User: I'm working on a minibinder of 83 residues against a Fido domain-containing protein from a marine sediment metagenome; the sequence may be only one domain of it. Both chains are below.
Target sequence: MTNKELVAESNKIEGILRSPTDEEISAFKNFLKLDEITIADLQTFVNVYQPGAKLRNKPGMNVSVGNHSPPLGGPRIEERLQILLDDCNCMADDYLPDIAYTTHMAYERLHPFMDGNGRSGRMLWHWMMGHAHIGRRLGFLHVFYYQTLSC
Starting binder sequence: GLEEVIEEFKELKRYFERNPDISEEEVEKRREPVLKKLHKVLPPESFIDVYMKFEKRYLRMPESATYAEQVQLLIDVLEEMLQ

Here is the predicted structure of the unmutated complex.
Amino acid sequence: MTNKELVAESNKIEGILRSPTDEEISAFKNFLKLDEITIADLQTFVNVYQPGAKLRNKPGMNVSVGNHSPPLGGPRIEERLQILLDDCNCMADDYLPDIAYTTHMAYERLHPFMDGNGRSGRMLWHWMMGHAHIGRRLGFLHVFYYQTLSC
Amino acid sequence: GLEEVIEEFKELKRYFERNPDISEEEVEKRREPVLKKLHKVLPPESFIDVYMKFEKRYLRMPESATYAEQVQLLIDVLEEMLQ
């Protein structure tokens, strides 16, 4: 699948049916090139896909995901996100697929931004799989994967 | 249970074999009910195991792998759980 097709599918999951912008495609490509991921890299990505959506690092920055409430906003959001990224950044490339699903699930349960968590979580998953030199394509079970996250 | 759901995936595989030019919309319409049943018969930890086993093997398949071939891969993963 092309970068444009992957971005379009990720947007479609959020109910965004318009074509991807050049900025969205560029942000996706630039993220894939990162050797390591920082919180700032995630914020930069989120700024393109959902302008104004901030890291939930202050009290009162609370969100809901369906019937679930992620952890309350505050400094622990940033702390937990950093631990998650440290695990990804320290993992040898060949072992990234072994943690990719659980890392993505932990990211979505943390829900670290006010918005754009679906697209940025899928971006993190694509980064992990790409560093393992695995082809970038969506298989038969990609819908099943999203269903497990909504549980 | 799981054996009944596996038989539904076998039927779905045969449908994809007979319909190689199926649209993505029709694939979604056909797979959604069977995947929903799989959700009901598997505990959440088993979803993770099924997904990870499938994904690791799928990504080693040619990029031209058909939906019928991918459904067969899923059947193989699920049948291993019965052993």
How does the starting design sit?

Model: First, a caution: none of these binders has been made or tested, and both the structures and the effects on binding are computed. In the model, four binder helices gather around the target's Phe140. Phe9, Leu12 and Phe16 from helix 1 rest against it, as do Tyr67, Gln70, Val71 and Leu74 from helix 4. In helix 2, Arg31 contacts Phe140 and Val143, and its side chain hydrogen-bonds to Phe140's backbone; Leu35 touches Phe140 and Phe144, which His39 also meets.

Helix 3 covers the rest. Phe47 lies on Phe144 and Thr148, while Ile48, Tyr51 and Met52 meet Tyr101. Tyr51 also reaches Leu141 and Tyr145, and Phe54 covers Leu141. Lys56 forms a salt bridge with Asp98, and Leu59 sits on Ile134. The backbones of Tyr58, Leu59, Met61 and Pro62 hydrogen-bond to Arg137.

User: For my report I need a short answer: what is the expected effect of Glu28Arg plus Glu32Gln, both in helix 2, on binding?

Model: Expected to diminish binding, so the starting design remains the working design. Glu28 only grazes the target's Val143, and Glu32 does the same at Gln147. In the mutant, neither Arg28 nor Gln32 has a placement the model trusts. With so little contact to lose, the contacts don't explain the drop.

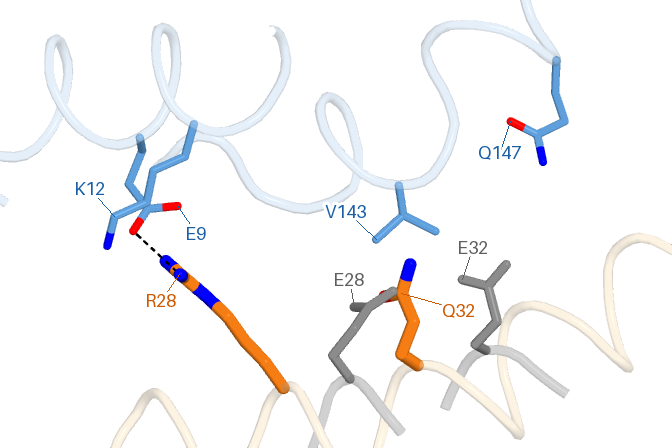
Glu28Arg and Glu32Gln, old side chains gray and new ones orange, with the target's Glu9, Lys12, Val143 and Gln147 in blue. Each close-up shows one of several predicted models, with close polar atoms joined by dashes; the text counts only contacts that most of the models share.

User: Will the target be bound less tightly after Leu12Gln in helix 1 and Leu38Ala in helix 2?

Model: Yes, less tightly, by prediction, and the mutant is dropped. Leu12 rests on the target's Phe140, whereas Leu38 has no lasting contact with the target. Neither replacement is placed reliably. Putting a polar glutamine beside a greasy ring may be part of the cost, but the two swaps aren't separated.

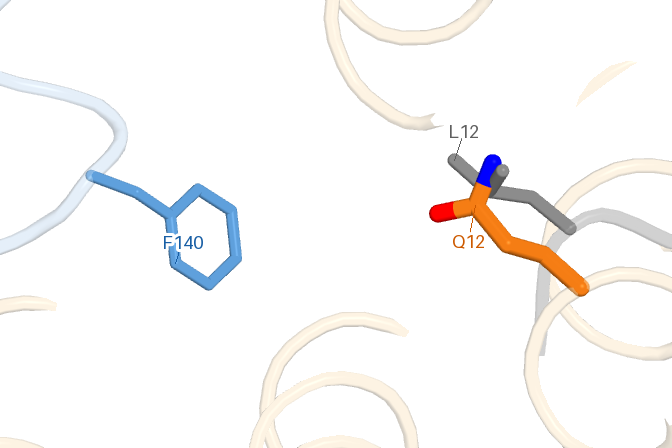
Leu12Gln beside the target's Phe140.

User: How would Val50Tyr and Arg60Asn, both in helix 3, change the binder's engagement with the target?

Model: The prediction is that they weaken it, so the working design stands. Val50 makes no steady contact with the target, and Arg60 only brushes Arg137. Tyr50 and Asn60 come without a dependable position. Tyrosine is much bulkier than valine and may be hard to fit there, but that is a guess.

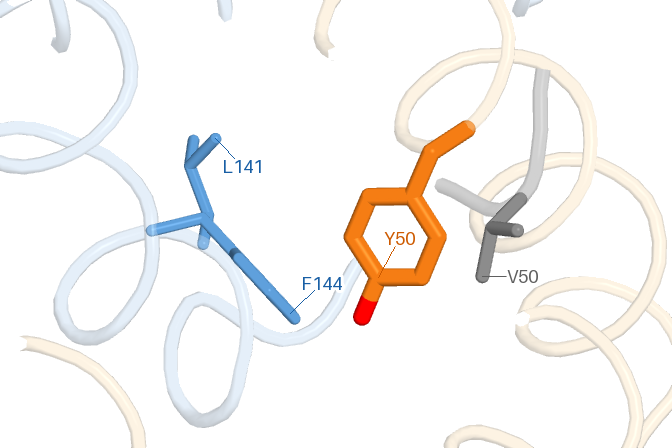
Val50Tyr with the target's Leu141 and Phe144.

User: What is the expected effect of Glu32Gln in helix 2 with Phe54Tyr in helix 3?

Model: Expected to diminish binding; nothing is carried forward. Glu32 is at the edge, near Gln147, while Phe54 lies squarely on the target's Leu141. The model can't place either new side chain with confidence. Tyrosine keeps the ring but adds a polar hydroxyl, which may sit badly against leucine. Glu32Gln could equally be contributing.

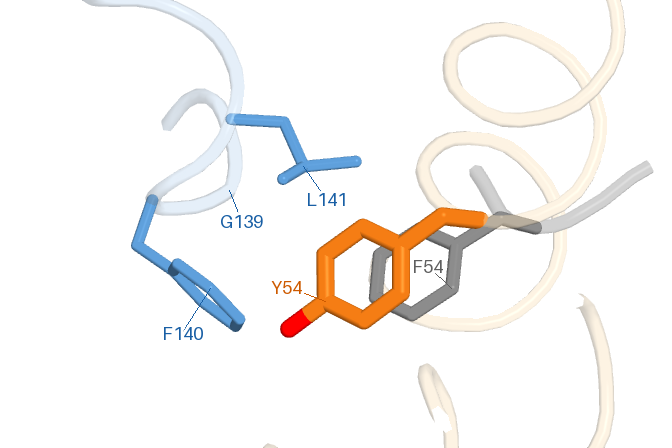
Phe54Tyr with the target's Gly139, Phe140 and Leu141.

User: Will the target be bound less tightly after Leu35Phe in helix 2, Phe54Leu in helix 3 and Met61Gln in the loop after it?

Model: Yes, the prediction is less tightly, and the working design is unchanged. Leu35 touches the target's Phe140 and Phe144, Phe54 covers Leu141, and Met61 hydrogen-bonds to Arg137 through its backbone. All three contacts become uncertain. Leu35Phe adds bulk while Phe54Leu removes a ring, so the packing may be upset at both places, but the blame can't be divided.

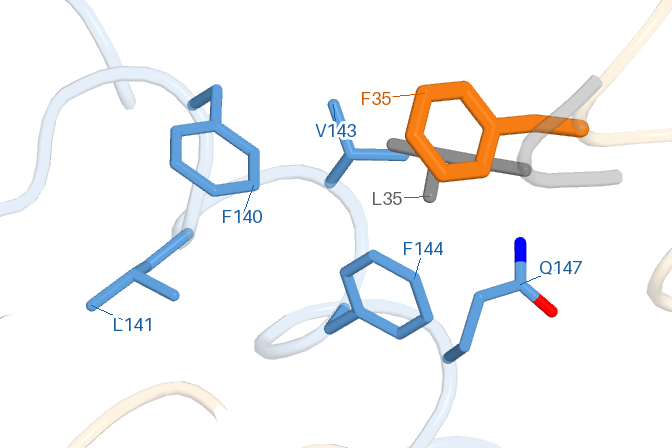
Leu35Phe with the target's Phe140, Leu141, Val143, Phe144 and Gln147.

User: How would Phe16Asp in helix 1 and Phe54His in helix 3 change engagement?

Model: They are predicted to weaken it, and the mutant is set aside. Phe16 sits on the target's Phe140 and Phe54 on Leu141. Neither Asp16 nor His54 gets a credible placement. Phe16Asp swaps an aromatic ring for a negative charge beside another ring, a likely penalty, though Phe54His may share it.

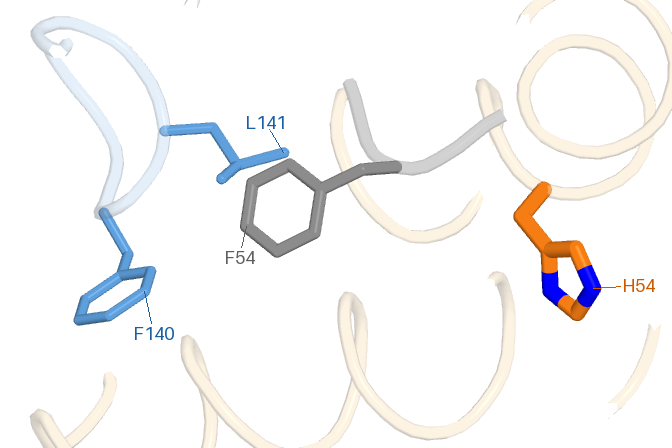
Phe54His laid onto the earlier design's pose, with the target's Phe140 and Leu141.

User: What is the expected effect of Arg31Phe in helix 2 with Met52Leu in helix 3?

Model: Expected to enhance binding, and both swaps are carried into the working design. Phe31 gives up arginine's hydrogen bond to the backbone of the target's Phe140 but still covers Phe140 and Val143. Leu52 stays on Tyr101, as Met52 did. The whole pose shifts: Glu28, Glu32 and Leu35 now reach Val143, while Phe9, Leu12 and Phe16 let go of Phe140. An aromatic ring probably suits this greasy patch better than a charge, though Met52Leu came along.

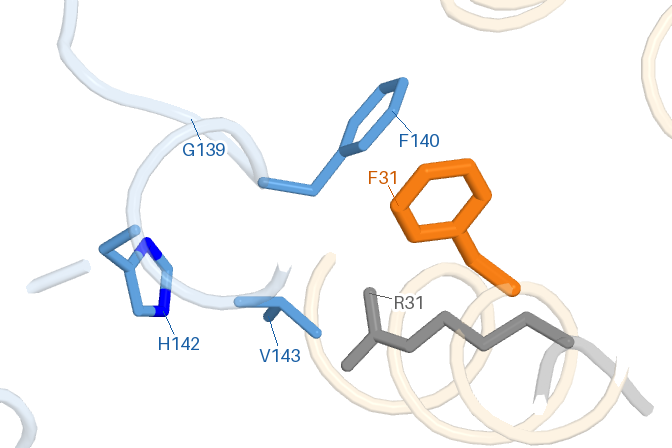
Arg31Phe with the target's Gly139, Phe140, His142 and Val143.

User: Will the target be bound less tightly after Ile48Tyr in helix 3 and Gln70Gly in helix 4?

Model: Yes, less tightly, according to the model, so neither is kept. In the shifted pose Ile48 touches the target's Tyr101 and Cys151; Tyr48 keeps only Tyr101. Gln70 lies on Arg136 and Phe140, and Gly70 just grazes Phe140. His39 and Pro44 also leave Cys151, and Glu63 loses a backbone hydrogen bond to Arg136. New hydrogen bonds from Glu24 to Gly139's backbone and from His39 to Gln147 don't seem to compensate. Glycine has no side chain to cover Phe140, which may be part of the loss.

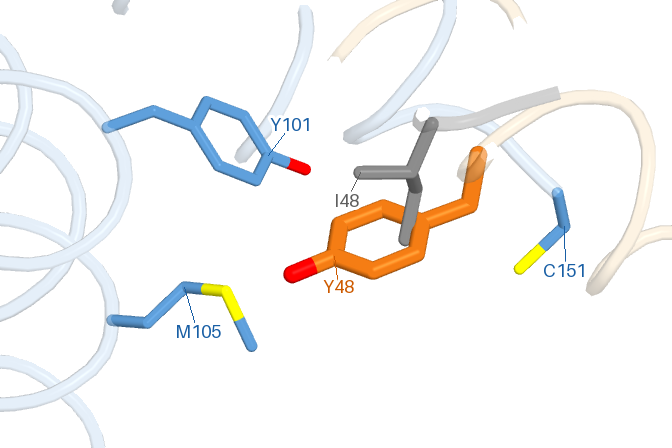
Ile48Tyr with the target's Tyr101, Met105 and Cys151.

User: How would Val50Leu and Leu59Val in helix 3, with Leu74Ala in helix 4, change engagement?

Model: They are predicted to weaken it greatly, and the working design holds. Val50 and Leu74 both now rest on the target's Phe144, and Leu59 sits on Met129 and Ile134. None of the replacements is confidently positioned. Leu74Ala cuts away most of a greasy side chain, a plausible loss, but three swaps at once leave the cause open.

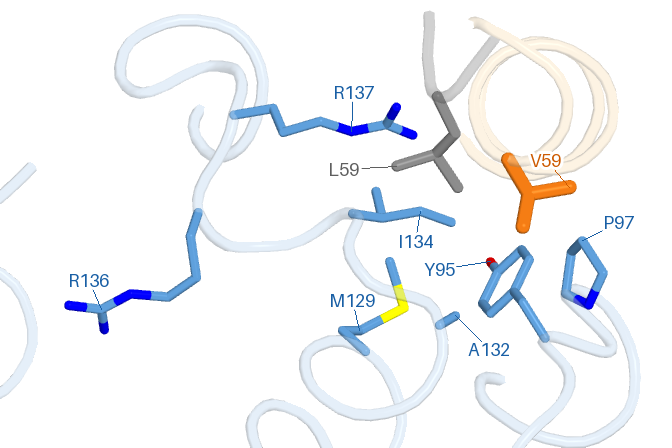
Leu59Val with the target's Tyr95, Pro97, Met129, Ala132, Ile134, Arg136 and Arg137.

User: What is the expected effect of Phe54Leu and Tyr58Glu in helix 3, plus Glu63Pro in the following loop?

Model: Expected to diminish binding by a wide margin; the mutant is rejected. Phe54 covers the target's Phe140, Leu141 and Phe144. Tyr58 contacts Arg136 and Leu141, and its side chain hydrogen-bonds to Arg137's backbone. Glu63 lies on Gly135 and pairs with Arg136 through its own backbone. None of this survives with any certainty. Losing the Phe54 ring amid so many greasy neighbors probably hurts, but the other two swaps may matter as much.

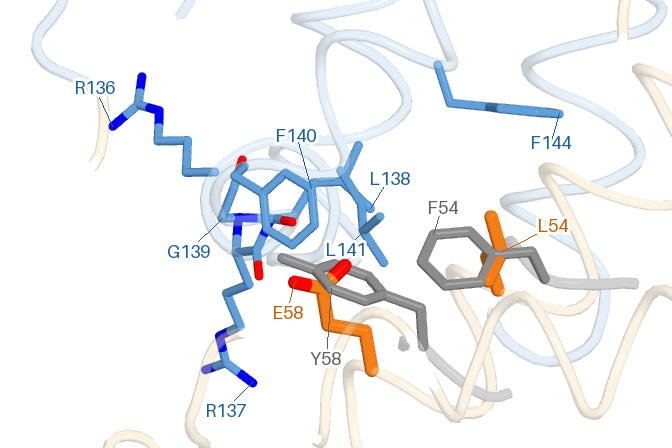
Tyr58Glu and Phe54Leu with the target's Arg136, Arg137, Leu138, Gly139, Phe140, Leu141 and Phe144.

User: Will the target be bound less tightly after Glu24Asn and Glu28Trp in helix 2, with Leu59Met in helix 3?

Model: No, about equally tightly, by prediction. With no gain, the working design stays as it is. Asn24 remains on the fringe, near the target's Met1 and Arg137 instead of Met1 and Gly139. Trp28 adds Gly139 to Val143, and Met59 exchanges Ile134 for Pro97 while keeping Met129. Val71 picks up Phe140, but Glu63 loses Gly135 and its backbone hydrogen bond to Arg136. The gains and losses appear to offset one another.

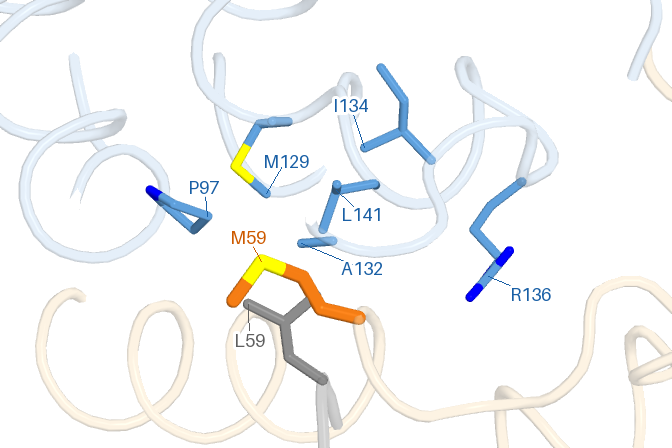
Leu59Met with the target's Pro97, Met129, Ala132, Ile134, Arg136 and Leu141.

User: How would Leu35Ala in helix 2 and Ala65Lys in the loop before helix 4 change engagement?

Model: They are predicted to weaken it severely, so the working design keeps both original residues. Leu35 is wedged among the target's Val143, Phe144 and Gln147, and Ala65 lies on Arg136. The model is unsure of both new side chains. Alanine is probably too small to replace leucine's contacts, though placing a lysine near Arg136 is also a change, and the two aren't tested apart.

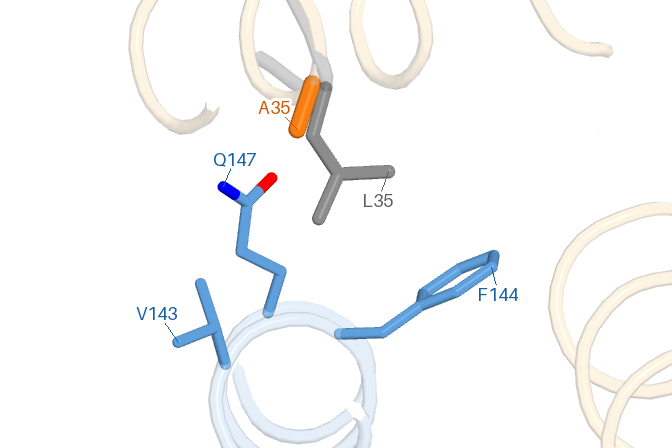
Leu35Ala laid onto the earlier design's pose, with the target's Val143, Phe144 and Gln147.

User: What is the expected effect of Glu24Arg and Phe31Met in helix 2, with Leu59Met in helix 3?

Model: Expected to diminish binding; the working design retains Phe31. Met31 still touches the target's Phe140 but loses Val143. Arg24 sits more firmly on Met1 and Gly139, and Met59 adds Pro97 to Met129 and Ile134. Glu28 gains His142 and Val71 gains Phe140, while Leu35 loses Gln147, Glu55 loses Leu141 and Tyr58 loses Arg136. The missing aromatic ring at 31 is a reasonable suspect, since Leu59Met was also present in the mutant that came out even.

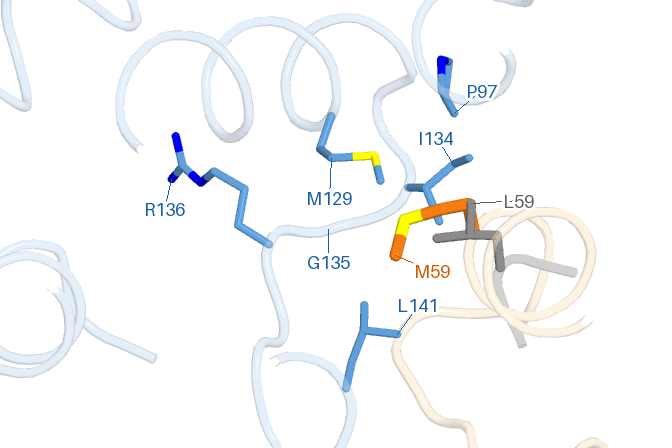
Leu59Met with the target's Pro97, Met129, Ile134, Gly135, Arg136 and Leu141.

User: Will the target be bound less tightly after Phe47Met in helix 3 and Glu63Gln in the loop?

Model: Yes, much less tightly, the prediction says, and the mutant goes no further. Phe47 spans the target's Phe144, Gln147, Thr148 and Cys151, while Glu63 touches Gly135 and hydrogen-bonds to Arg136 through its backbone. Neither Met47 nor Gln63 is placed with assurance. Losing a broad ring from that four-residue contact may be the larger cost, but that isn't isolated.

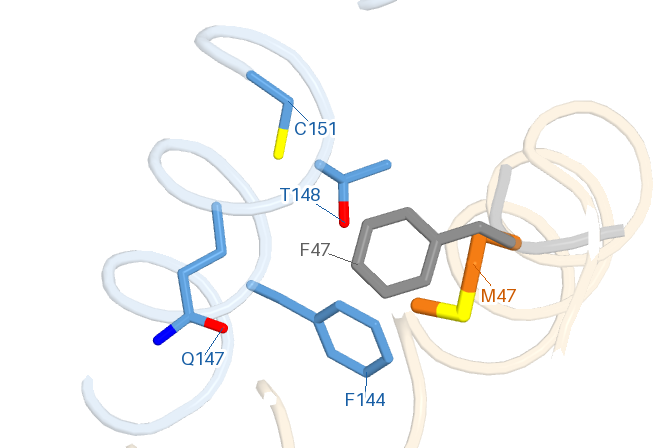
Phe47Met with the target's Phe144, Gln147, Thr148 and Cys151.

User: How would Tyr58Arg in helix 3 and Glu63Leu in the loop change engagement?

Model: They are predicted to leave it essentially unchanged, so the working design isn't replaced. Arg58 keeps the target's Leu141 but gives up Arg136 and the hydrogen bond to Arg137's backbone. Leu63 packs against Arg136, losing Gly135 and the backbone hydrogen bond. Elsewhere His39 gains a hydrogen bond to Gln147 and Tyr51 drops Leu141. Arginine's long side chain may be what lets it hold on to Leu141.

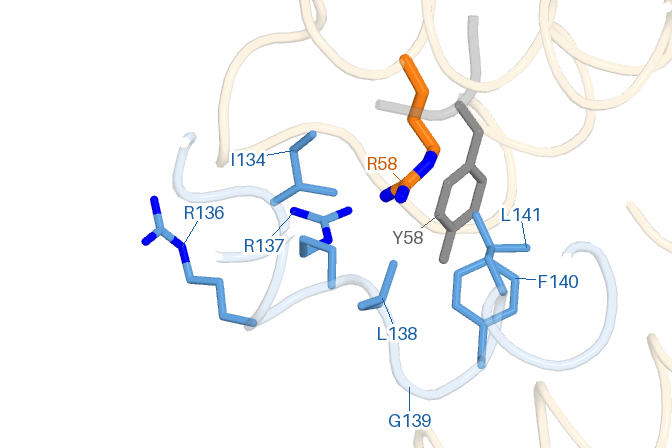
Tyr58Arg with the target's Ile134, Arg136, Arg137, Leu138, Gly139, Phe140 and Leu141.

User: What is the expected effect of Ile48Met and Tyr58Asn, both in helix 3?

Model: Expected to diminish binding strongly; both are discarded. Ile48 sits on the target's Tyr101 and Cys151. Tyr58 covers Arg136 and Leu141 and hydrogen-bonds to Arg137's backbone. Both positions become unclear in the mutant. Asparagine is short and polar, so it probably can't cover Leu141 as tyrosine does, but Ile48Met may be just as costly.

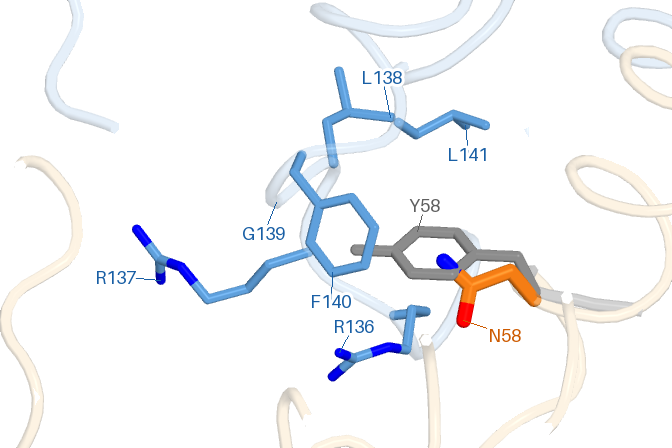
Tyr58Asn laid onto the earlier design's pose, with the target's Arg136, Arg137, Leu138, Gly139, Phe140 and Leu141.

User: Will the target be bound less tightly after Glu55Ala and Lys56Arg in helix 3, with Tyr67Asn in helix 4?

Model: No, more tightly, by prediction, and all three swaps join the working design. Lys56 has had no steady contact since the pose shifted; Arg56 packs against the target's Pro97 and forms a salt bridge with Asp98. Ala55 trades Met129 for Pro97 and keeps Leu141. Asn67 just grazes Phe140, where Tyr67 had no lasting contact. Leu52 gains Asp98 and Leu59 gains His133, though Glu63 loses Gly135 and its hydrogen bond to Arg136. The pairing of opposite charges at Asp98 is a likely contributor, not a proven one.

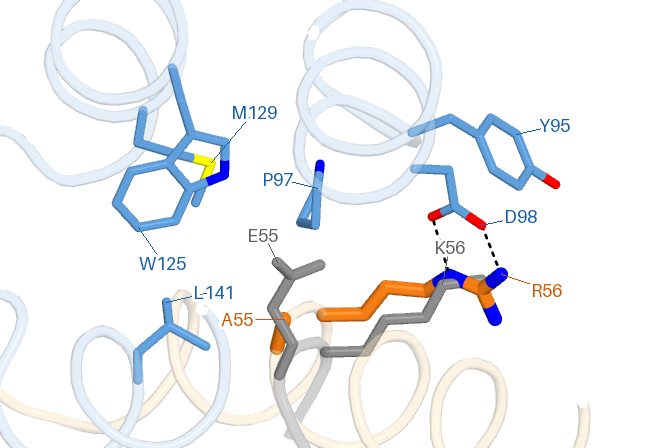
Glu55Ala and Lys56Arg with the target's Tyr95, Pro97, Asp98, Trp125, Met129 and Leu141.

User: How would Glu28Leu in helix 2 and Leu59Val in helix 3 change engagement?

Model: They are predicted to strengthen it, and both are carried forward. Glu28 touches only the target's Val143; Leu28 reaches Met1, Gly139, Phe140 and Val143. Val59 keeps Pro97 and gains Ile134, but leaves Met129, His133 and Leu141. A greasy side chain at 28 probably suits these neighbors better than a charged one. Leu59Val also appeared in a mutant that fared far worse, so its own effect remains unclear.

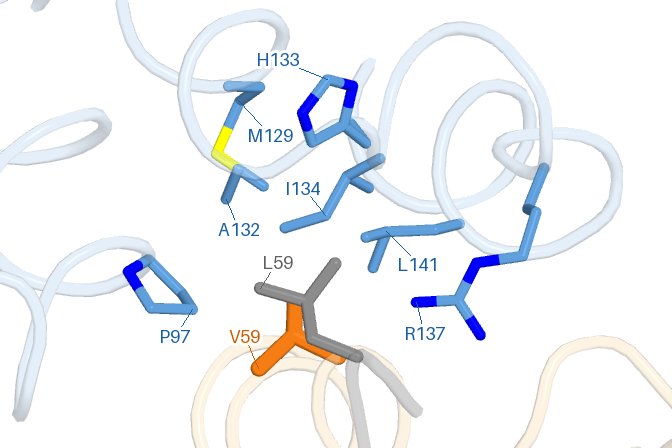
Leu59Val with the target's Pro97, Met129, Ala132, His133, Ile134, Arg137 and Leu141.

User: What is the expected effect of Leu52Lys, Ala55Lys and Arg56Met, all in helix 3?

Model: Expected to diminish binding sharply, so the working design stays put. Lys52 keeps the target's Tyr101 but loses Asp98. Lys55 shifts from packing on Pro97 to hydrogen-bonding with its backbone, and it also touches Leu141. Met56 merely skims Asp98, where Arg56 had a salt bridge. Losing that charge pair is a plausible reason, though the two new lysines can't be ruled out.

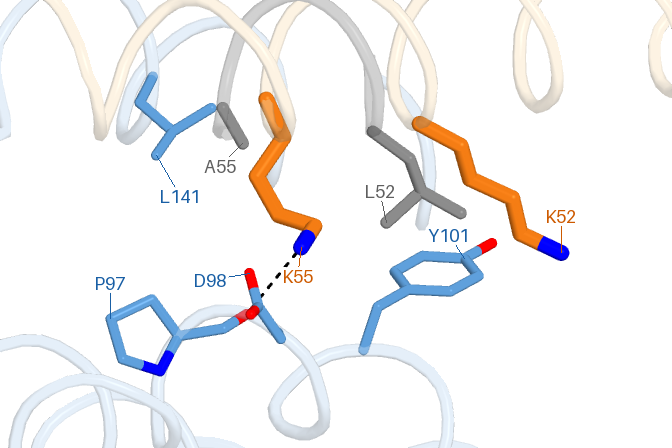
Ala55Lys and Leu52Lys with the target's Pro97, Asp98, Tyr101 and Leu141.

User: Which design comes out best overall?

Model: The one that took in Glu28Leu and Leu59Val. It differs from the start by those two plus Arg31Phe, Met52Leu, Glu55Ala, Lys56Arg and Tyr67Asn, and it is predicted to bind far better than the starting design.
Final binder sequence: GLEEVIEEFKELKRYFERNPDISEEEVLKRFEPVLKKLHKVLPPESFIDVYLKFARRYVRMPESATNAEQVQLLIDVLEEMLQ

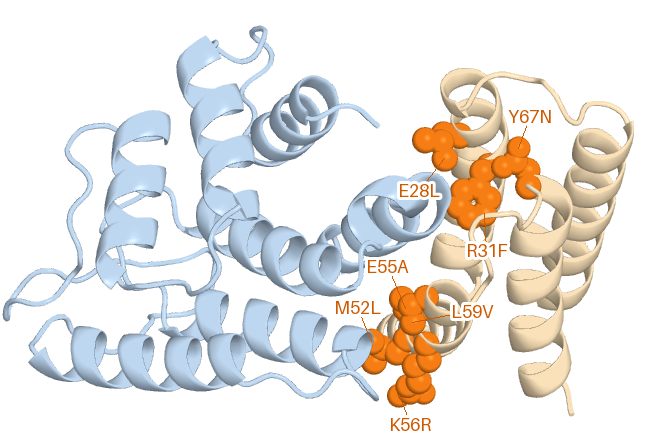
The whole final complex, with the target pale blue, the binder pale orange and the side chains that differ from the start shown as orange spheres.

User: What does this target want from a binder?

Model: The predictions favor a greasy surface over the target's Phe140, Leu141, Val143 and Phe144, with one well-placed positive charge at the edge. Helix 2 supplies much of that surface. Position 28 does best with leucine; tryptophan came out even, and arginine was in a losing mutant. Position 31 favors phenylalanine over arginine or methionine, and 35 favors leucine, since mutants with phenylalanine or alanine there both lost ground.

In helix 3, keep Phe47 on Phe144, Gln147 and Thr148, and Phe54 on Phe140, Leu141 and Phe144. Every mutant that changed either one was predicted to be worse, always with other swaps alongside. Ile48 likewise looks worth keeping against Tyr101, Thr148 and Cys151. Farther along, the model favors leucine at 52, a small alanine at 55 by Pro97, and arginine at 56 to pair with Asp98.

Some positions are less settled. At 59, valine sits in the best design but also in a poor mutant, and methionine gave mixed results. At 58, arginine was tolerated, while glutamate and asparagine appeared only in mutants that did far worse. Glu63 seems dispensable, since the design improved even as its contacts vanished, yet mutants with proline or glutamine there fared badly.

What the predictions advise against is trimming or adding polarity where side chains cover the greasy patch, and giving up the charge that faces Asp98. Most swaps were tried in company, so treat each of these as a lead to test singly.